The target was an HNH endonuclease from an unclassified Mesorhizobium, possibly a single domain of it, with the sequence: MPDTEGKMSPEEQKKAIDWLNRKAPNMVCPACKHSSFAIVEHILTPQIHYGGSIIMGGPNYPQFMVVCNNCSHMLTFSAIASGVIPKDPSDGK

The starting binder was a nanobody (VHH) of 114 residues, numbered sequentially rather than by an antibody scheme: DVQLQESGGGLVQAGGSLRLSCAASGSTFFTYSMGWWRQAPGKEREFVARIYFLDDTELADSVKGRFTISIDSAENTLALQMNRLKPEDTAVYYCFAESSPDYWGQGTQVTVSS

Here is the predicted structure of the unmutated complex.
């Protein structure tokens, strides 16, 4: 689980990198075609658009983000579907 | 494959300055942090400095106020600015990238003469 500031643990960092190395071993930045990326420390949750309202406790889509070291293009991936964080904490983890 | 290459090492008089650089090359590369470790003869490798995305940095107490770690955006390289160098800073300096697995450079020698 991320810490109280939303930062990934060392285990989550390794899971994200391992997953990227398996799924995107030849990834290049879609904007500039460079292939060096930094992983952002935080897990991000984009706000669902409810017509101007924020509803707490609804669905969320936790993401981890990588940033191109050359042009700063940002790319996000599902933190749950990648296995970086568990999809159901009550499943004994 | 990914290679880390250090440059900028050398011989310098005490009180002087050096700037080390580290460039990554090769295949697609994902890192959580990048930084520097050093090893003096007969001693264990010790942490010097680390930088995360958004310029969040950590420095060893022995170098705070003298060393600065940064990303050189013009050259896309990791840099270590070393000021007010002391003979105790004499070591091989290694670039590292926290990844899976971690990557290490081959090292660059820094020698500070009195």
């Amino acid at each position: 689980m991320p810490d109280t500031e939303g930062k990934m643990s060392p285990e989550e960092q390794k899971k994200a990198i391992d997953w990227l190395n398996r799924k995107a071993p030849n990834m290049v930045c879609p904007a500039c075609k460079h292939s060096s990326f930094a992983i952002v420390e935080h897990i991000l949750t984009p706000q669902i658009h409810y017509g101007g309202s924020i509803i707490m406790g609804g669905p969320n889509y936790p993401q981890f983000m990588v940033v191109c070291n050359n042009c700063s293009h940002m790319l996000t991936f599902s933190a749950i579907a990648s296995g970086v964080i568990p999809k159901d904490p009550s499943d004994g983890k | 494959d990914v290679q880390l290459q250090e440059s900028g090492g050398g011989l310098v008089q005490a009180g002087g300055s050096l700037r080390l650089s580290c460039a990554a090359s090769g295949s697609t590369f994902f890192t959580y942090s990048m930084g520097w470790w050093r090893q003096a003869p007969g001693k264990e490798r010790e942490f010097v400095a680390r930088i995360y995305f958004l310029d969040d940095t950590e420095l060893a107490d022995s170098v705070k106020g003298r060393f600065t770690i940064s990303i050189d955006s013009a050259e896309n390289t990791l840099a270590l600015q070393m000021n007010r160098l002391k003979p105790e800073d004499t070591a091989v300096y290694y670039c590292f990238a926290e990844s899976s697995p971690d990557y290490w450079g081959q090292g660059t020698q820094v020698t500070v003469s009195s």

The site combined a target helix bearing Q13, I17, D18, L20 and N21, a loop around P25 and M27, and a strand running from S36 to I39. The binder's CDR1 lay along that strand, with F29 and T31 forming backbone hydrogen bonds to target S35, F37 and I39. CDR2 sat near target V40 and E41, while CDR3 reached the helix. All structures and changes in binding described here were computed, and none was measured experimentally. Each mutant was made from, and compared with, the best design so far, termed the baseline.

The first mutant combined F to H at position 30 with D to N at position 56. Binder F30 had rested against target L20, M27 and F37, and binder D56 had lain near the like charge of target E41. The pair was predicted to impair binding severely, and no reliable pose emerged. A polar histidine plausibly suited the hydrophobic patch poorly, although the two edits were not separated.

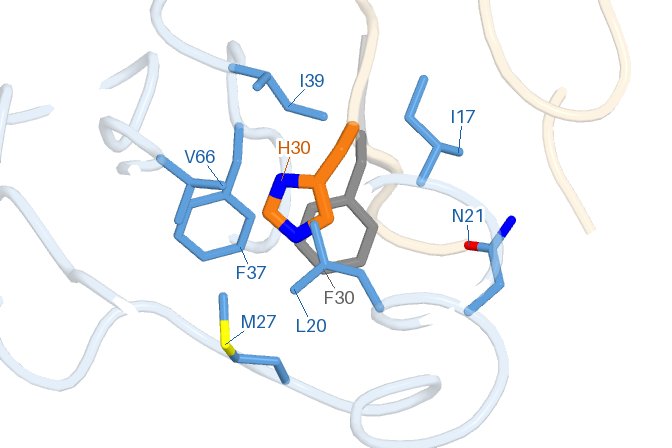
F to H at position 30, overlaid on the baseline pose, with the old side chain gray, the new one orange and target residues, including L20, M27 and F37, blue. These views use one predicted model apiece and draw its polar contacts as dashes; the text goes by what most predictions agree on, which may be fewer bonds.

The next mutant carried T to L at positions 28 and 31, Y to T at position 32 and E to M at position 98. Binder T28 had hydrogen-bonded to the backbone of target P25 and M27, and T31 had paired with the strand. Binder Y32 had contacted target Q13 and E41, while E98 had grazed target I17. This design ranked lower. Strand pairing survived, T32 kept a hydrogen bond to target Q13, and M98 reached target P10 and Q13. Leucine 28, however, lacked the hydroxyl needed to bond to the loop, a possible cost alongside lost hydrogen bonds to target N21 and N70.

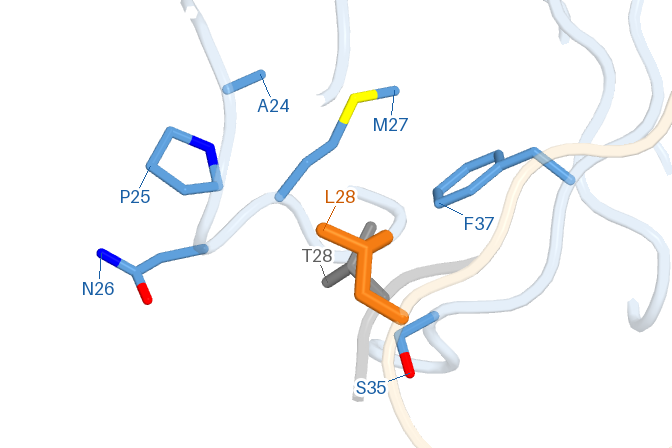
T to L at position 28, beside target P25, N26, M27, S35 and F37.

Four edits were then combined: F to V at position 29, F to Q at position 30, Y to R at position 32 and F to W at position 53. On the target, the original side chains had touched S36, the hydrophobic patch, Q13 and E41, and V40 and V67, respectively. The modelled interface deteriorated sharply, leaving the binder's placement uncertain. Putting a polar glutamine against the patch may have been costly, but no single edit could be blamed.

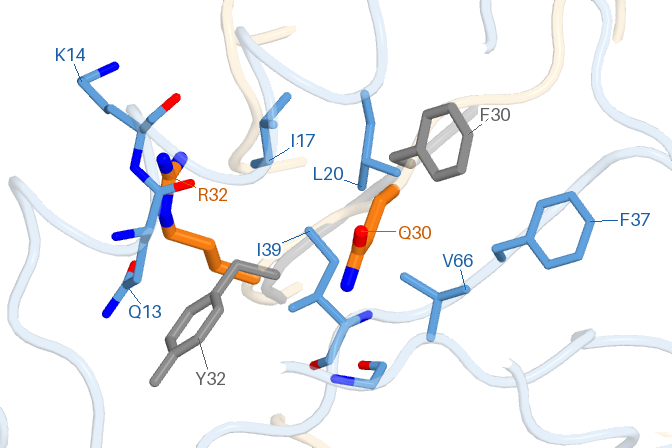
F to Q at position 30 and Y to R at position 32, overlaid on the baseline pose near target Q13, I17, L20 and F37.

F to M at position 30 was tested alone, again replacing the ring that lay on target L20, M27 and F37. The edit was computed to be unfavorable and gave no dependable pose. Since methionine is also hydrophobic, the result suggested that the shape or rigidity of phenylalanine mattered too.

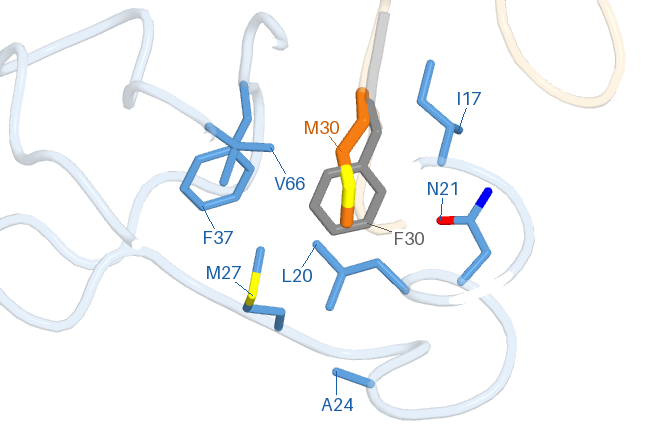
F to M at position 30, among target I17, L20, M27 and F37.

In CDR2, E to D at position 58 shortened an acidic residue that had no persistent contact with the target. The ranking was essentially unchanged, and the edit was not retained. Aspartate likewise made no lasting contact, consistent with a position outside the interface.

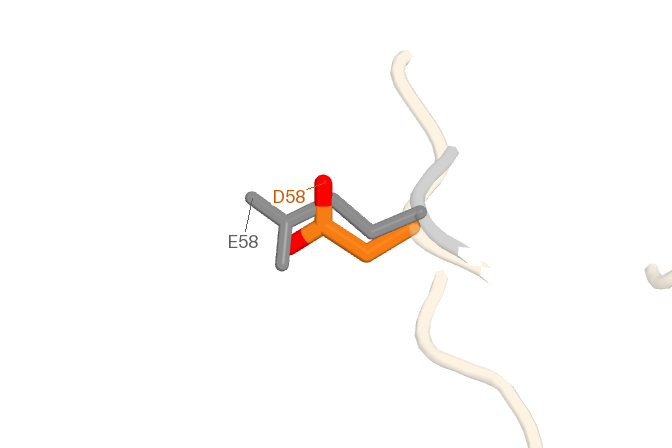
E to D at position 58, with no target residue near enough to be drawn.

Another mutant joined T to S at positions 28 and 31 with Y to N at position 32 and Y to F at position 52. The three CDR1 residues had engaged the target's loop, strand and helix, respectively, whereas Y52 had only brushed target E41. It ranked below the baseline and could not be placed with confidence. Trimming three CDR1 side chains at once may have removed too much packing.

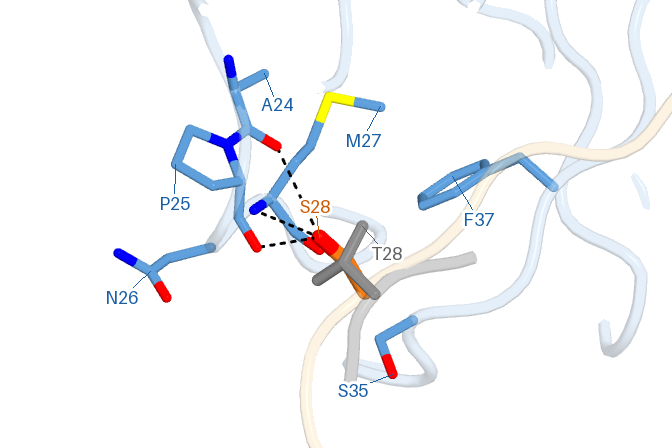
T to S at position 28, near target P25, N26 and M27.

T to L at position 28 was next paired with F to W at position 30, enlarging the residues that bonded to the target loop and covered the hydrophobic patch. Binding was predicted to weaken, and the new contacts could not be reliably assigned. Loss of the hydroxyl, crowding by the larger indole ring, or both could have been responsible.

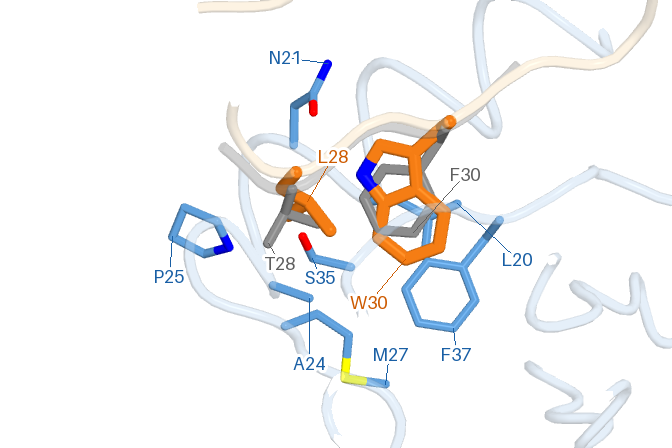
F to W at position 30 and T to L at position 28, with target L20, P25, M27 and F37.

Y to W at position 52 enlarged a CDR2 residue in marginal contact with target E41. The mutant ranked about level with the baseline, which was kept. Tryptophan also merely skimmed target E41, so its extra surface apparently went unused.

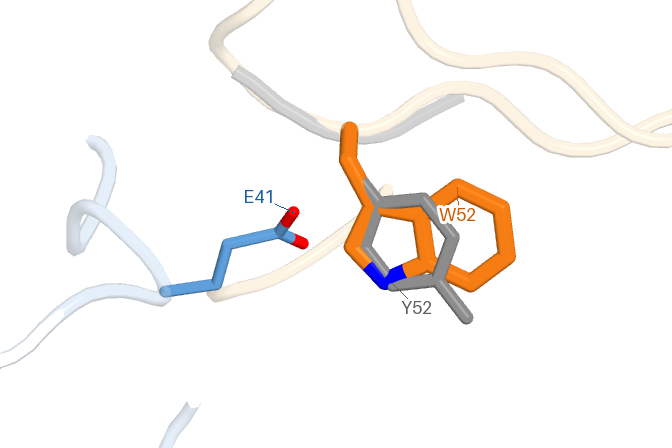
Y to W at position 52, beside target E41.

T to S at position 28 was combined with D to G at position 56, altering the threonine bonded to target P25 and M27 and the aspartate near target E41. The combination was computed to be unfavorable. Serine kept the bond to target M27 and touched S35, but lost the bond to P25 and the packing on P25 through M27. Glycine made no stable contact, while binder F53 and L54 gained packing on target A38 and V40. A looser hold on the loop, or a more flexible CDR2, may have outweighed those gains.

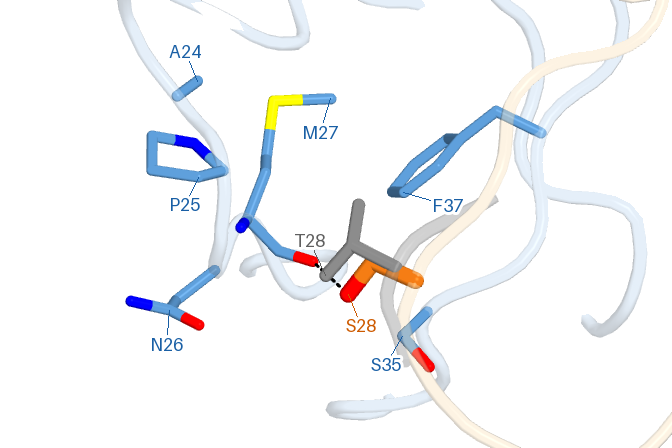
T to S at position 28, with target P25, M27 and S35.

S to A at position 27 removed a hydroxyl from a CDR1 residue that scarcely reached target S35. Predicted binding stayed about the same, and the edit was set aside. Alanine made the same glancing contact, suggesting that the hydroxyl had contributed little.

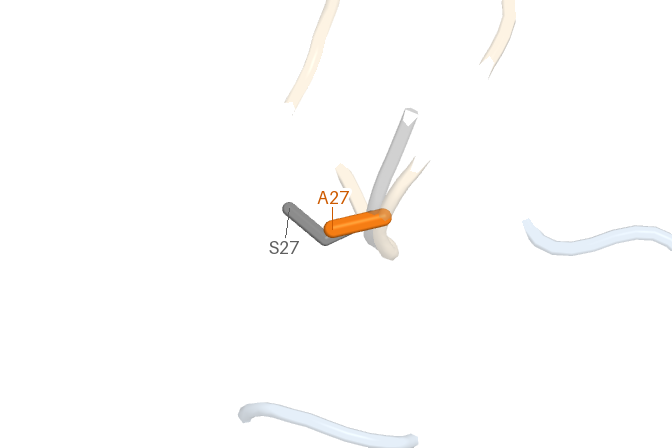
S to A at position 27, with no target residue within drawing distance.

F to M at position 29 was introduced with Y to A at position 52. Binder F29 had paired with target S35 and F37 through its backbone and leaned on S36, while Y52 had lain at the fringe of target E41. The modelled interface improved, and this mutant became the baseline. M29 preserved the backbone bonds without the S36 packing, and A52 made no regular contact. Binder T28 shifted its packing from target P25 and N26 toward S35 and F37, F30 gained target V66, and N76 lost its bond to target N70. A resettling of CDR1 may have helped, though neither edit could be credited alone.

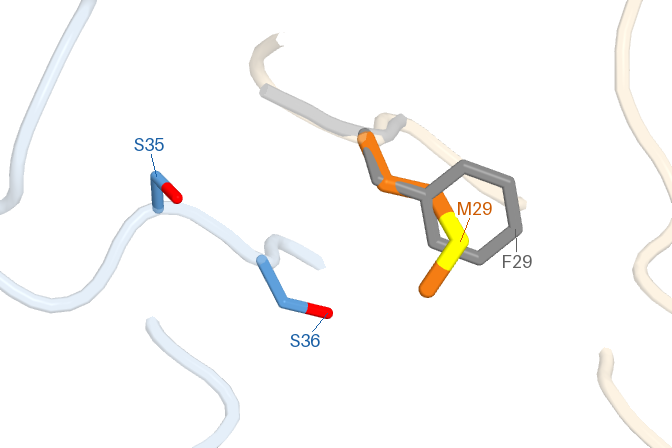
F to M at position 29, next to target S35 and S36.

Onto this baseline went S to D at position 27, F to I at position 30, Y to E at position 32 and S to T at position 100. Binder S27 had been free of steady contacts, F30 had filled the patch, Y32 had lain on target Q13, I17 and I39, and S100 had hydrogen-bonded to target K14 and D18. The mutant ranked lower. Although E32 formed a salt bridge with target K14, I30 did not reach target A24, I39 or V66, and T100 traded both hydrogen bonds for a backbone bond to target N21. The new charge pair seemingly could not offset those losses.

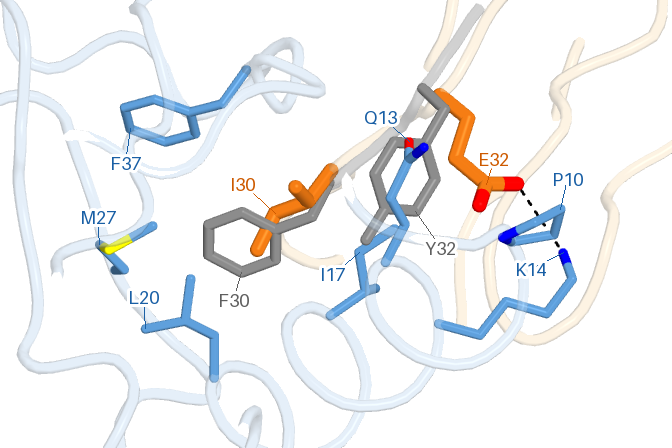
F to I at position 30 and Y to E at position 32, with target Q13, K14, I17, L20 and F37.

Y to R at position 32 was then made alone, replacing the ring that lay on target Q13, I17 and I39. It was predicted to improve binding and was carried forward. Arginine stretched along target P10, Q13, K14 and I39 and hydrogen-bonded to Q13. In CDR3, D102 gained a salt bridge with target K14, and S100 packed against that lysine instead of hydrogen-bonding to it. Better engagement of the helix probably compensated for binder F30 losing target I39 and V66. The result also suggested that arginine had not been the main liability in the earlier four-edit mutant.

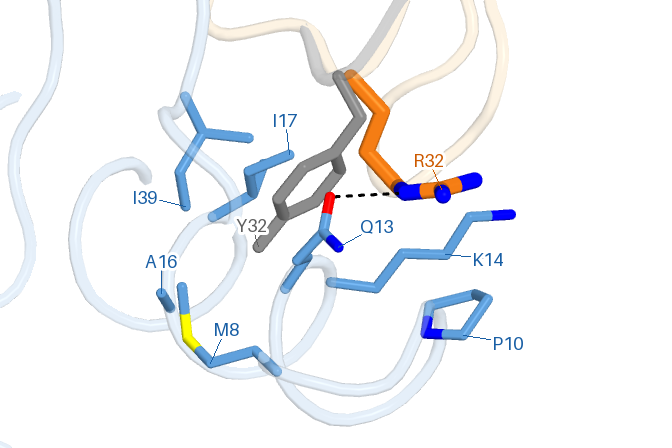
Y to R at position 32, among target P10, Q13, K14 and I39.

The following mutant carried G to I at position 26, M back to F at position 29, R to I at position 32 and D to N at position 56. Binder G26 and D56 had lacked stable contacts, M29 had paired with the strand, and R32 had lain along the helix. It ranked higher and replaced the baseline. I32 packed against target Q13, K14 and I39 without a hydrogen bond, implying that aliphatic contact could serve there without a positive charge. F29 kept the strand pairing, while I26 and N56 found no steady partners. Binder S27 gained a backbone hydrogen bond to target S35, and T28 moved its packing back to target P25 and N26. The contacts did not reveal which edit produced the gain.

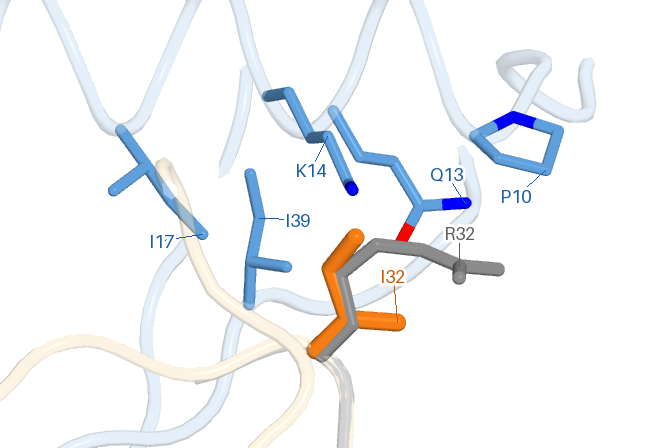
R to I at position 32, with target Q13, K14 and I39.

F to W at position 30 was then combined with three CDR3 edits: S to Q at position 99, S to D at position 100 and D to V at position 102. Binder F30 had occupied the patch, S99 had grazed target K14 and I17, S100 had hydrogen-bonded to target D18, and D102 had paired with target K14. The set was computed to be strongly unfavorable, with no trustworthy pose. Likely contributors were an oversized ring, an acid facing target D18 and removal of the salt bridge.

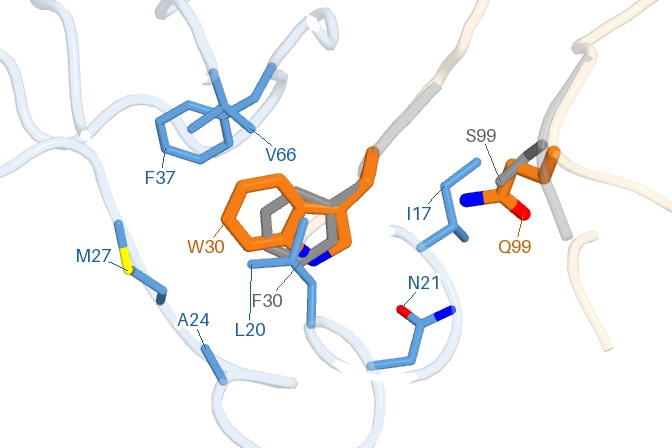
F to W at position 30 and S to Q at position 99, near target I17, L20, M27 and F37.

I to Y at position 32 was paired with S to E at position 99. Binder I32 had contacted target Q13, K14 and I39, and S99 had lightly touched target K14 and I17. The mutant ranked far lower, and its pose was unresolved. Because tyrosine had been accommodated in earlier baselines, the glutamate beside the helix may have added to the penalty, but its effect was not isolated.

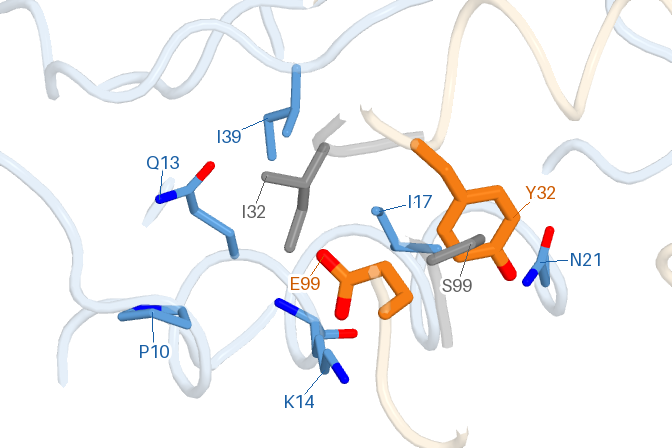
I to Y at position 32 and S to E at position 99, overlaid on the baseline pose near target Q13, K14, I17 and I39.

The best design overall carried G to I at position 26, Y to I at position 32, Y to A at position 52 and D to N at position 56. It ranked far above the starting nanobody, had a confidently predicted interface, and had the sequence: DVQLQESGGGLVQAGGSLRLSCAASISTFFTISMGWWRQAPGKEREFVARIAFLDNTELADSVKGRFTISIDSAENTLALQMNRLKPEDTAVYYCFAESSPDYWGQGTQVTVSS

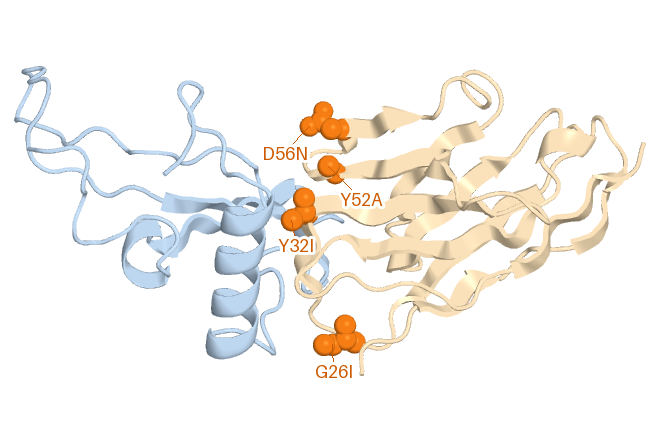
The final complex, with the target pale blue, the binder pale orange and side chains differing from the start as orange spheres.

Taken together, the predictions favored a binder whose backbone at positions 29 and 31 paired with target S35, F37 and I39, with either phenylalanine or methionine accommodated at 29. They favored phenylalanine at position 30, against target I17, L20, M27 and F37, and threonine at position 28, bonded to the loop backbone. Every mutant altering either residue ranked lower, although only methionine at 30 was tested alone. At position 32, arginine outranked tyrosine and the best design held isoleucine, both packing on target Q13, K14 and I39. In CDR3, the preferred arrangement kept serine at 99, serine at 100 bonded to target D18, and aspartate at 102 paired with target K14. Positions 27, 52 and 58 tolerated the single edits tried. The predictions argued against polar, aliphatic or bulkier replacements at 30, against loosening the hold of threonine 28 on the loop and, on the evidence of combined edits only, against adding acids at 99 or 100 or removing the one at 102.